# Substitutions in a nanobody designed against a bleomycin resistance protein

The target is the bleomycin resistance protein from Actinomycetes.

Target sequence: MPKPQLFPSVIYRDFDTGAAFLAELGFVEVLVVRDESDPTRVEHSQFRWRDNGGLMAGSVRPDSEHAKESRVGTGGVYLVVDTDAEVDRVHARALAAGGTSIREPEDMDYGGRGSTVRDPEGNEWSIGSYPGE

Starting nanobody, numbered sequentially along the chain: QVQLVESGGGLVQAGGSLRLSCAASGLTSSDYVAGWFRQAPGKEREFVAAILRRDRKGYADSVKGRFTISRDNSKNTQYLQMNSLKPEDTAVYYCAADEAIEFTHVLYLAYWGQGTQVTVSS

Here is the predicted structure of the unmutated complex.
Amino acid sequence: MPKPQLFPSVIYRDFDTGAAFLAELGFVEVLVVRDESDPTRVEHSQFRWRDNGGLMAGSVRPDSEHAKESRVGTGGVYLVVDTDAEVDRVHARALAAGGTSIREPEDMDYGGRGSTVRDPEGNEWSIGSYPGE
Amino acid sequence: QVQLVESGGGLVQAGGSLRLSCAASGLTSSDYVAGWFRQAPGKEREFVAAILRRDRKGYADSVKGRFTISRDNSKNTQYLQMNSLKPEDTAVYYCAADEAIEFTHVLYLAYWGQGTQVTVSS
């Protein structure tokens, strides 16, 4: 299996809520390194997406606020799912988890089906069945 | 050339303990990412534990509280201490490592050992 060379990075103000949303999209938590003095804060985490790839996530850091605060809510990626029906299911799960619809599921001119949701902290997630050739 | 060699596998009764070792040669940095994975018959290989740069550690939920990963840089060796073993822990255990510095995802480490069998009998 080819080794991925690109992992998106996402910063959350409320990590546990953000991680719950990621799980509803279909990410699987691999590891979480929490701050020892404040366990609600996450220094680093890694998630898997299906069979290849994933993302990294962490909590906003107050001691490095210049760049980190400005990165809250600016994330976004395109997530490939197996089927048109899964696009609709993921979209519905995302809304139930506190997301908002940016683009309702629809058939795409280039093939497959696509939708876009925004998570509770403003990151946008596109879900599509077109495999991204 | 990086080579990783596991040792310490074997047969152990449920509730017992075992310590796996992974000796590394050919690494150019003492602050490398180290990991352990396992594969049971008929199943896909799964993540067990990792020690990231700056000694940050992470564990799969199924082993938290029972397994401990560590590293002795003076011996270029990483360890997996496995306590309170269950039959479900029976698998071939693989050590892995990578020298990528910034954004190494533990599921995609560059170097892998040949594996060591761990069998937990009830």

All structures and changes in binding described here are computed, not measured.

## CDR3 and the target's N-terminal segment

Trial 1. The complex formed by the target and the binder bearing H105N, L107T, Y108L and L109Y is likely far looser than with the starting design, which remains the reference. In that design, binder His105 rests against target Phe7 and Gln46, Leu107 against target Val30 and Arg48, and Tyr108 against target Lys3, Pro4, Phe7, Asn52 and Gly53. Binder Leu109 makes no lasting contact. The variant cannot be placed reliably, plausibly because three contacting side chains are altered at once.

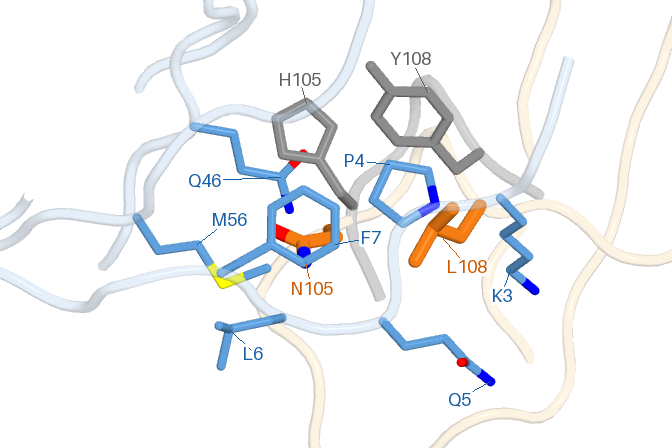
H105N and Y108L overlaid on the reference pose near target Pro4, Phe7 and Gln46, with old side chains gray, new ones orange and target residues blue. These views use one predicted model apiece and draw its polar contacts as dashes; the text goes by what most predictions agree on, which may be fewer bonds.

Trial 2. The predicted consequence of D98G with F103Y is greatly weakened binding. In the reference, binder Asp98 forms a salt bridge with target Lys3, and binder Phe103 leans on target Met56. Glycine removes the charge and may loosen CDR3, while tyrosine adds a hydroxyl beside a nonpolar partner. No dependable pose emerges, and either substitution could be responsible.

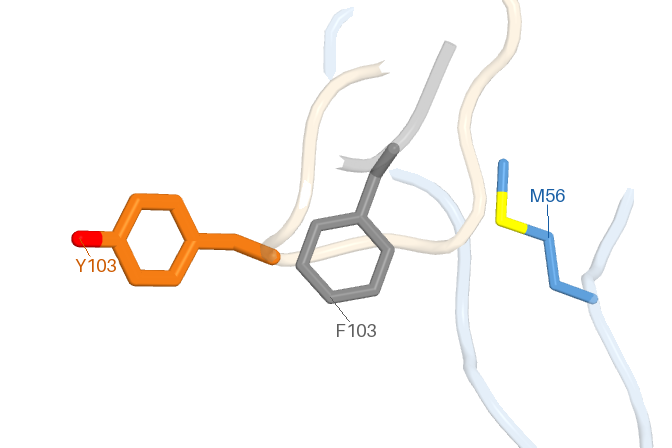
F103Y overlaid on the reference pose beside target Met56.

Trial 3. For the variant with L52T, G58M, T104Y and Y108E, binding probably deteriorates sharply. Binder Leu52 and Gly58, both in CDR2, only graze target Leu31 in the reference, and Thr104 has a backbone hydrogen bond with target Gln46. The variant's position is uncertain. Replacing the broad ring of Tyr108 with a charged side chain is a plausible cause, although added bulk at binder positions 58 and 104 may also matter.

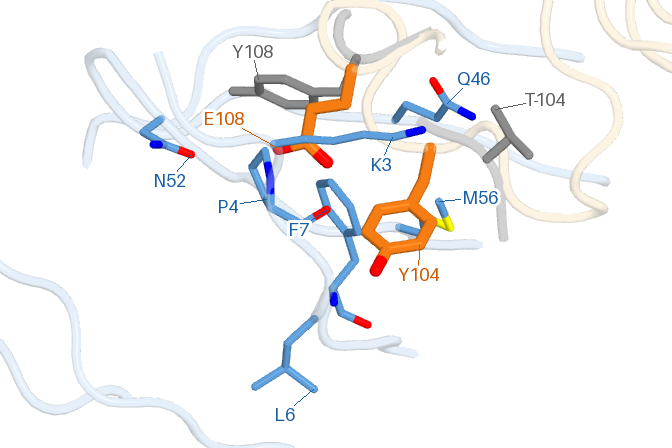
Y108E and T104Y overlaid on the reference pose, with target Lys3, Pro4, Phe7 and Gln46.

Trial 4. With H105S alone, predicted binding suffers severely. Besides contacting target Phe7 and Gln46, binder His105 hydrogen-bonds to the backbone of target Phe47. Serine is polar but much shorter, and the variant finds no well-defined binding mode. The site appears to need the imidazole's combination of a flat surface and a hydrogen-bonding nitrogen at the appropriate reach.

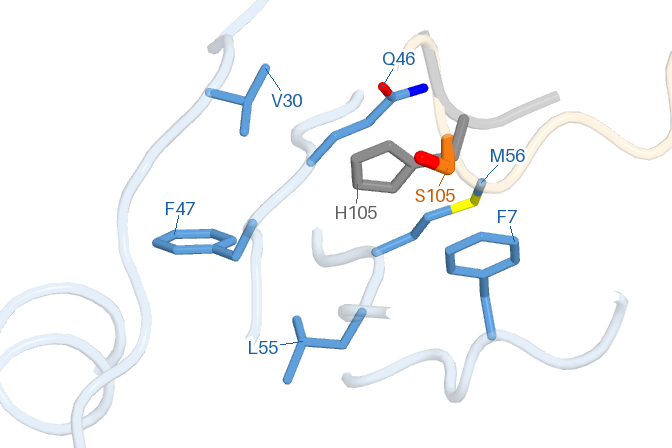
H105S overlaid on the reference pose among target Phe7, Gln46 and Phe47.

Trial 5. Y108D is expected to leave the binder's hold on the target far looser. Binder Tyr108 covers target Pro4 and Phe7 and the Asn52–Gly53 turn, with hydrogen bonds to target Lys3 and the Gly53 backbone. Aspartate might seem suited to the nearby lysine, but no reliable complex is obtained. This suggests that the pocket depends on a large ring more than on charge pairing. The starting design is still the reference.

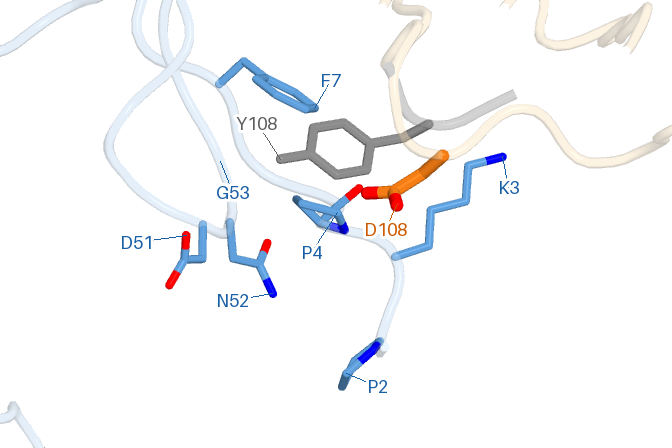
Y108D overlaid on the reference pose, with target Lys3, Pro4, Phe7 and Gly53.

## CDR1, CDR2 and the CDR3 contacts

Trial 6. The complex with the binder bearing V33I is likely tighter than with the reference. Binder position 33 lies in CDR1 and has no persistent target contact as either valine or isoleucine. Elsewhere, binder Arg56 gains a contact with target Glu43. The extra carbon may help support the neighboring loops, but the contacts do not establish a mechanism. V33I is carried forward in the new reference.

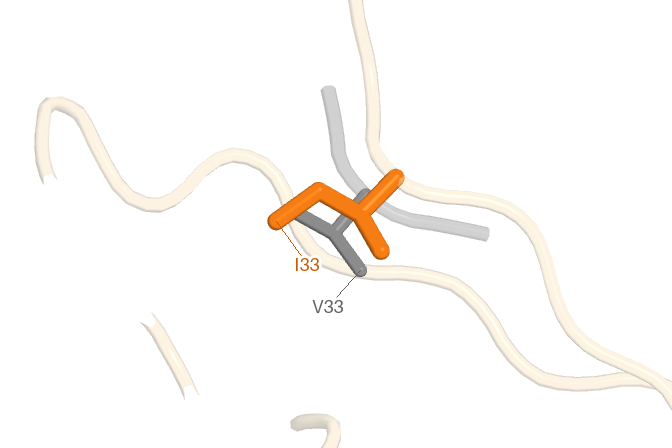
V33I in the binder, with no target residue near enough to be drawn.

Trial 7. Combining G58W, T104Y, Y108F and L109I greatly weakens predicted binding. In the reference, binder Gly58 lies just within reach of target Leu31, Val32 and Val33, where a tryptophan may not fit, and binder Leu109 brushes target Lys3. Phenylalanine keeps a ring at binder position 108 but lacks the hydroxyl that bonds to the target Gly53 backbone. With the pose unresolved and Thr104 also enlarged, the loss cannot be assigned to one substitution.

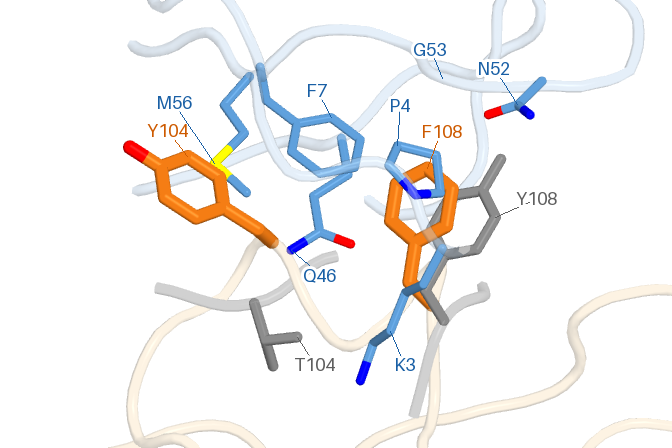
Y108F and T104Y overlaid on the reference pose near target Pro4, Phe7, Gln46 and Gly53.

Trial 8. For the R56M variant, binding probably persists about unchanged. Binder Arg56 in CDR2 lies against target Glu43, whereas methionine settles against target Val33 and His44, as suits a flexible, nonpolar side chain. Binder Phe103 meanwhile loses its contact with target Met56. The gains and losses may offset each other, and the reference keeps its arginine.

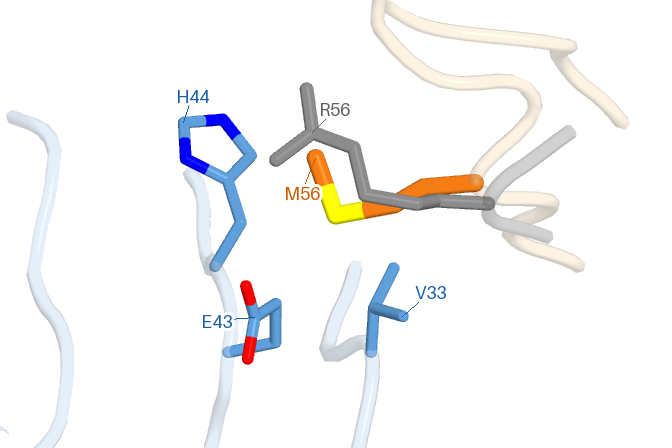
R56M with target Val33, Glu43 and His44.

Trial 9. With L107V and Y108L, computed binding suffers heavily. Binder Leu107 reaches target Val30 and Arg48 in the reference, while Tyr108 occupies the pocket at target Pro4 and Phe7. Both replacements are hydrophobic but smaller, and the variant has no trustworthy placement. Hydrophobicity alone therefore seems insufficient for this pair of positions.

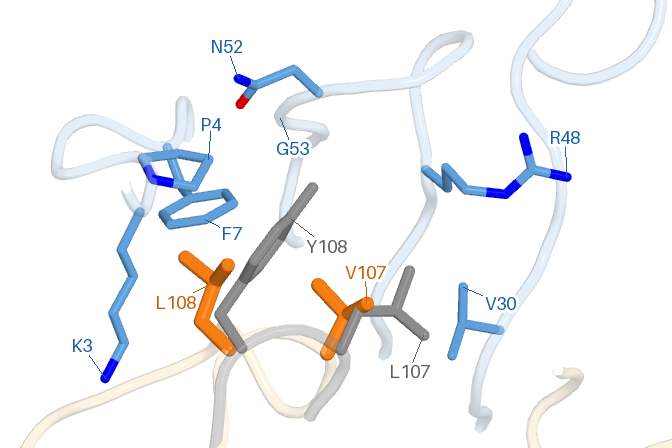
Y108L and L107V overlaid on the reference pose, with target Pro4, Phe7, Val30 and Arg48.

Trial 10. Together, R56M, E99D, T104V and Y108W give a tighter predicted hold on the target. Binder Trp108 loses the tyrosine's hydrogen bonds but keeps its contacts with target Lys3, Pro4, Phe7 and Gly53, and also reaches Asn52. Binder Val104 preserves the bond to target Gln46, which uses the binder's backbone and needs no threonine hydroxyl. Binder Met56 again meets target Val33 and His44, and position 99 stays out of steady contact. The broader indole ring is a plausible contributor, though it is not tested alone. All four substitutions enter the reference.

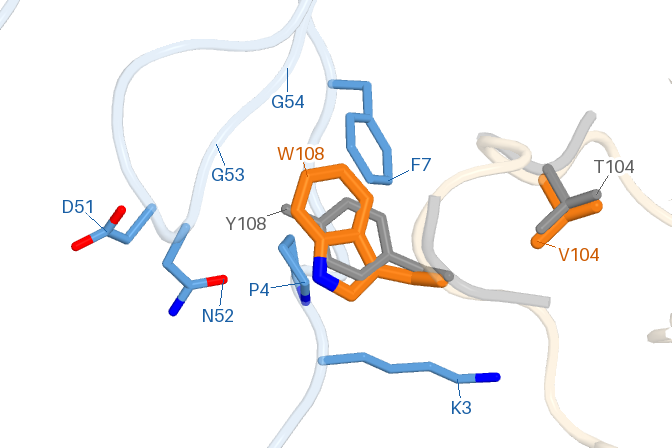
Y108W and T104V, with target Lys3, Pro4, Phe7, Asn52 and Gly53.

## The region around target Phe7 and Gln46

Trial 11. The complex with the binder bearing H105W and W108Y is likely much looser than with the reference. Binder Trp105 spreads over target Phe7, Gln46, Phe47, Arg48 and Gly54, but lacks the histidine's hydrogen bond to the Phe47 backbone. Binder Tyr108 retains only target Lys3 and Pro4. Binder Met56 also leaves target His44, and binder Lys64 approaches the like-charged target Arg34. Although binder Phe103 gains target Phe7, the bulkier residue at 105 may disturb the overall fit.

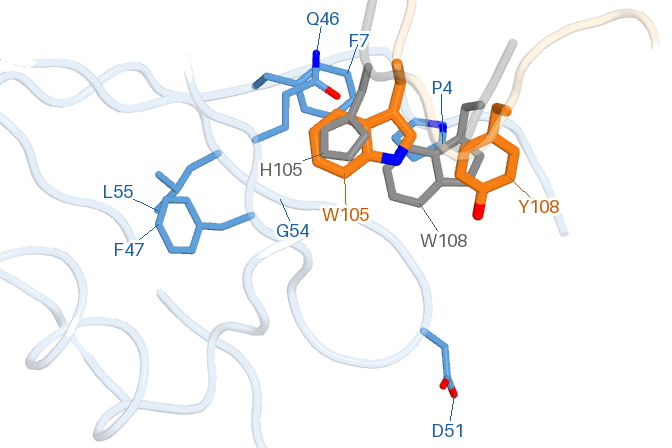
H105W and W108Y among target Pro4, Phe7, Gln46 and Phe47.

Trial 12. The expected consequence of F103P with L107A is much weaker binding. In the reference, binder Phe103 touches target His44 and Met56, and Leu107 lies across target Val30 and Arg48. Proline constrains the CDR3 backbone, and alanine is probably too short to replace the leucine contacts. Either could account for the lack of a credible pose.

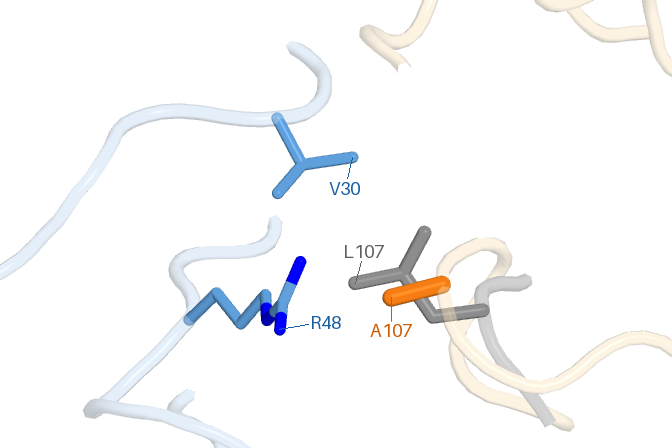
L107A beside target Val30 and Arg48.

Trial 13. For the variant with M56R and W108Y, binding probably deteriorates greatly. Binder Arg56 only skims target Val33, Glu43 and His44. Binder Tyr108 recovers hydrogen bonds to target Lys3 and the Gly53 backbone but covers less of the Asn52–Gly53 turn, and binder Val104 loses its backbone bond to target Gln46. Both restored residues belong to earlier references, so their effect seems to depend on context, here the presence of binder Asp99 and Val104.

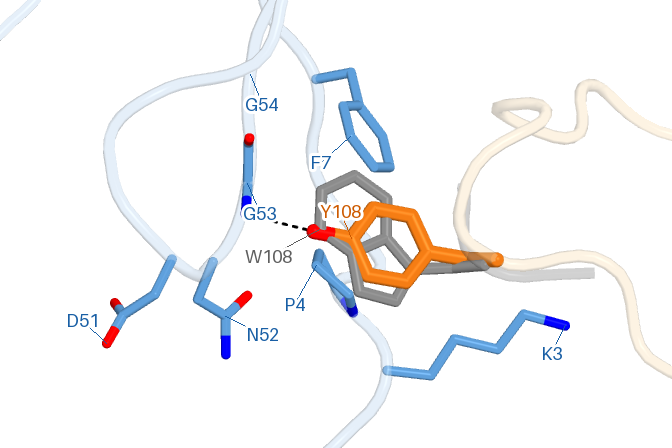
W108Y with target Lys3, Pro4, Phe7, Asn52 and Gly53.

Trial 14. With K57E and H105L, modelled binding suffers badly, and the binder's placement is indeterminate. Binder Lys57 in CDR2 has only a marginal contact with target Val33 in the reference. Leucine at 105 offers bulk but cannot reproduce the histidine's hydrogen bond to the target Phe47 backbone. This agrees with the other replacements of His105, although the charge reversal at 57 may contribute.

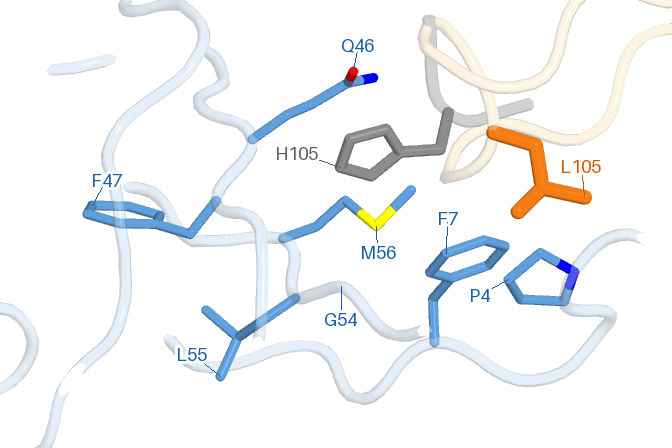
H105L overlaid on the reference pose near target Phe7, Gln46 and Phe47.

Trial 15. W108D is predicted to loosen the binder's hold on the target considerably. Binder Asp108 forms a salt bridge with target Lys3 and still touches Phe7, but gives up the tryptophan's contacts with Pro4, Asn52 and Gly53. Binder Leu107 also loses target Val30, while binder Leu52 gains target His44. An ion pair at the surface apparently cannot compensate for leaving this pocket underfilled, consistent with Y108D.

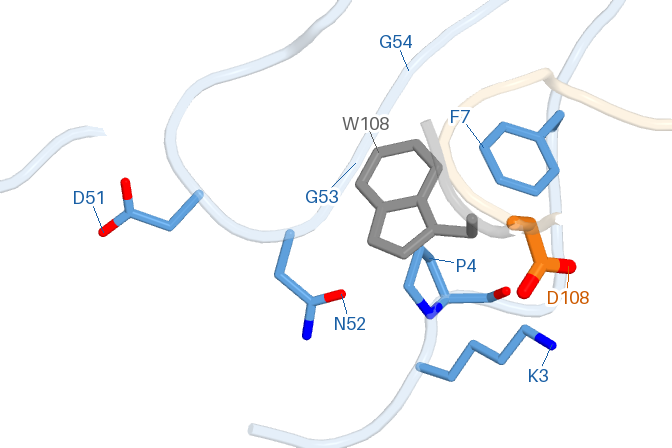
W108D with target Lys3, Pro4, Phe7, Asn52 and Gly53.

Trial 16. The complex with the binder bearing F103Y and W108Y is likely looser than with the reference. Binder Tyr103 keeps target Met56 but loses His44. Binder Tyr108 bonds to the target Gly53 backbone and retains the other pocket contacts except Asn52. The decline is milder than in the other trials containing W108Y and again points toward tryptophan, though that reversal is never tested alone. The design from trial 10 remains the reference.

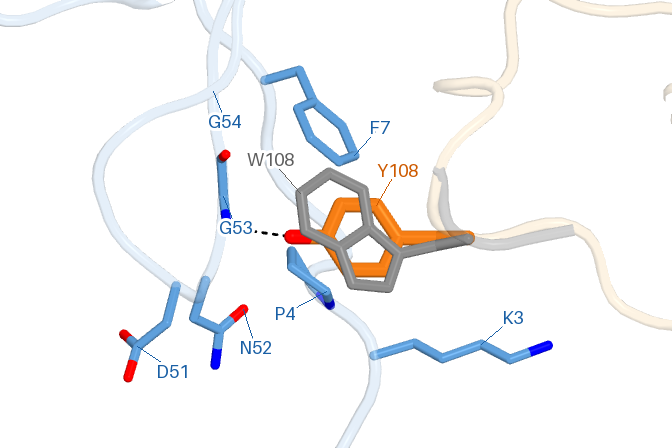
W108Y in the pocket formed by target Lys3, Pro4, Phe7, Asn52 and Gly53.

## The N-terminal half of CDR3

Trial 17. D98Y greatly weakens predicted binding and leaves no convincing pose. Binder Asp98 has no steady target contact in the current reference, so the contacts do not explain the loss. It does pair with target Lys3 in the starting design, and may also help shape the base of CDR3. Either role would fit the results with both tyrosine and glycine.

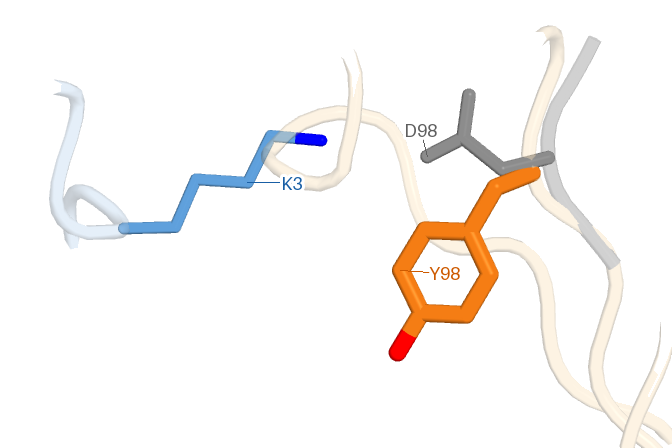
D98Y overlaid on the reference pose near target Lys3.

Trial 18. For the variant with A100S and F103E, binding probably improves. Binder position 100 has no lasting target contact before or after. Binder Glu103 loses the phenylalanine's contact with target His44 but still lies against target Met56, presumably through its methylene groups, so a ring appears dispensable here. Binder Trp108 additionally reaches target Gly54. A subtle repositioning of CDR3 may be involved, but neither substitution can be credited alone. Both are carried forward.

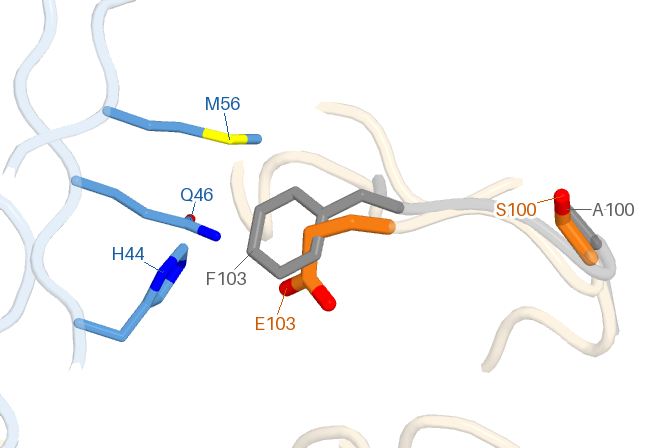
F103E and A100S, with target His44, Gln46 and Met56.

## The complete interface

The best design overall comes from trial 18 and carries V33I, R56M, E99D, A100S, F103E, T104V and Y108W. It is predicted to bind far better than the starting design, with moderate confidence in the modelled interface.

Final sequence: QVQLVESGGGLVQAGGSLRLSCAASGLTSSDYIAGWFRQAPGKEREFVAAILRRDMKGYADSVKGRFTISRDNSKNTQYLQMNSLKPEDTAVYYCAADDSIEEVHVLWLAYWGQGTQVTVSS

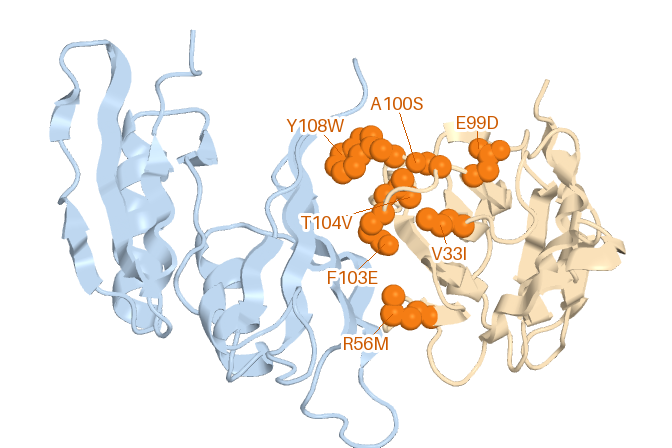
The whole final complex, with the target pale blue, the binder pale orange and side chains that differ from the start shown as orange spheres.

The predictions favor an interface carried mainly by binder residues 104–108 in CDR3. Position 108 is best served by a large aromatic side chain, preferably tryptophan, spanning target Lys3, Pro4, Phe7 and Asn52 through Gly54. Position 105 favors histidine, which fits against target Phe7 and Gln46 while bonding to the Phe47 backbone. Binder Val104 and Val106 bond to target Gln46 through their backbones, and Leu107 supplies nonpolar reach to target Val30 and Arg48.

Around this core, the favored design retains binder Asp98, whose salt bridge to target Lys3 is present in the final model. Glutamate is accommodated at binder position 103, and methionine at position 56 meets target Val33 and His44. Framework Phe47 of the binder rests on target Val30 and Leu31, and Ile33 appears to help indirectly. Binder Asp61 remains near the like-charged target Glu29, an untested feature.

The predictions argue most directly against aspartate at binder position 108, serine at 105 and tyrosine at 98. On weaker evidence from combined substitutions, they also disfavor other replacements of His105, nonaromatic residues at 108, shorter side chains at 107, and bulky ones at 58 or 104.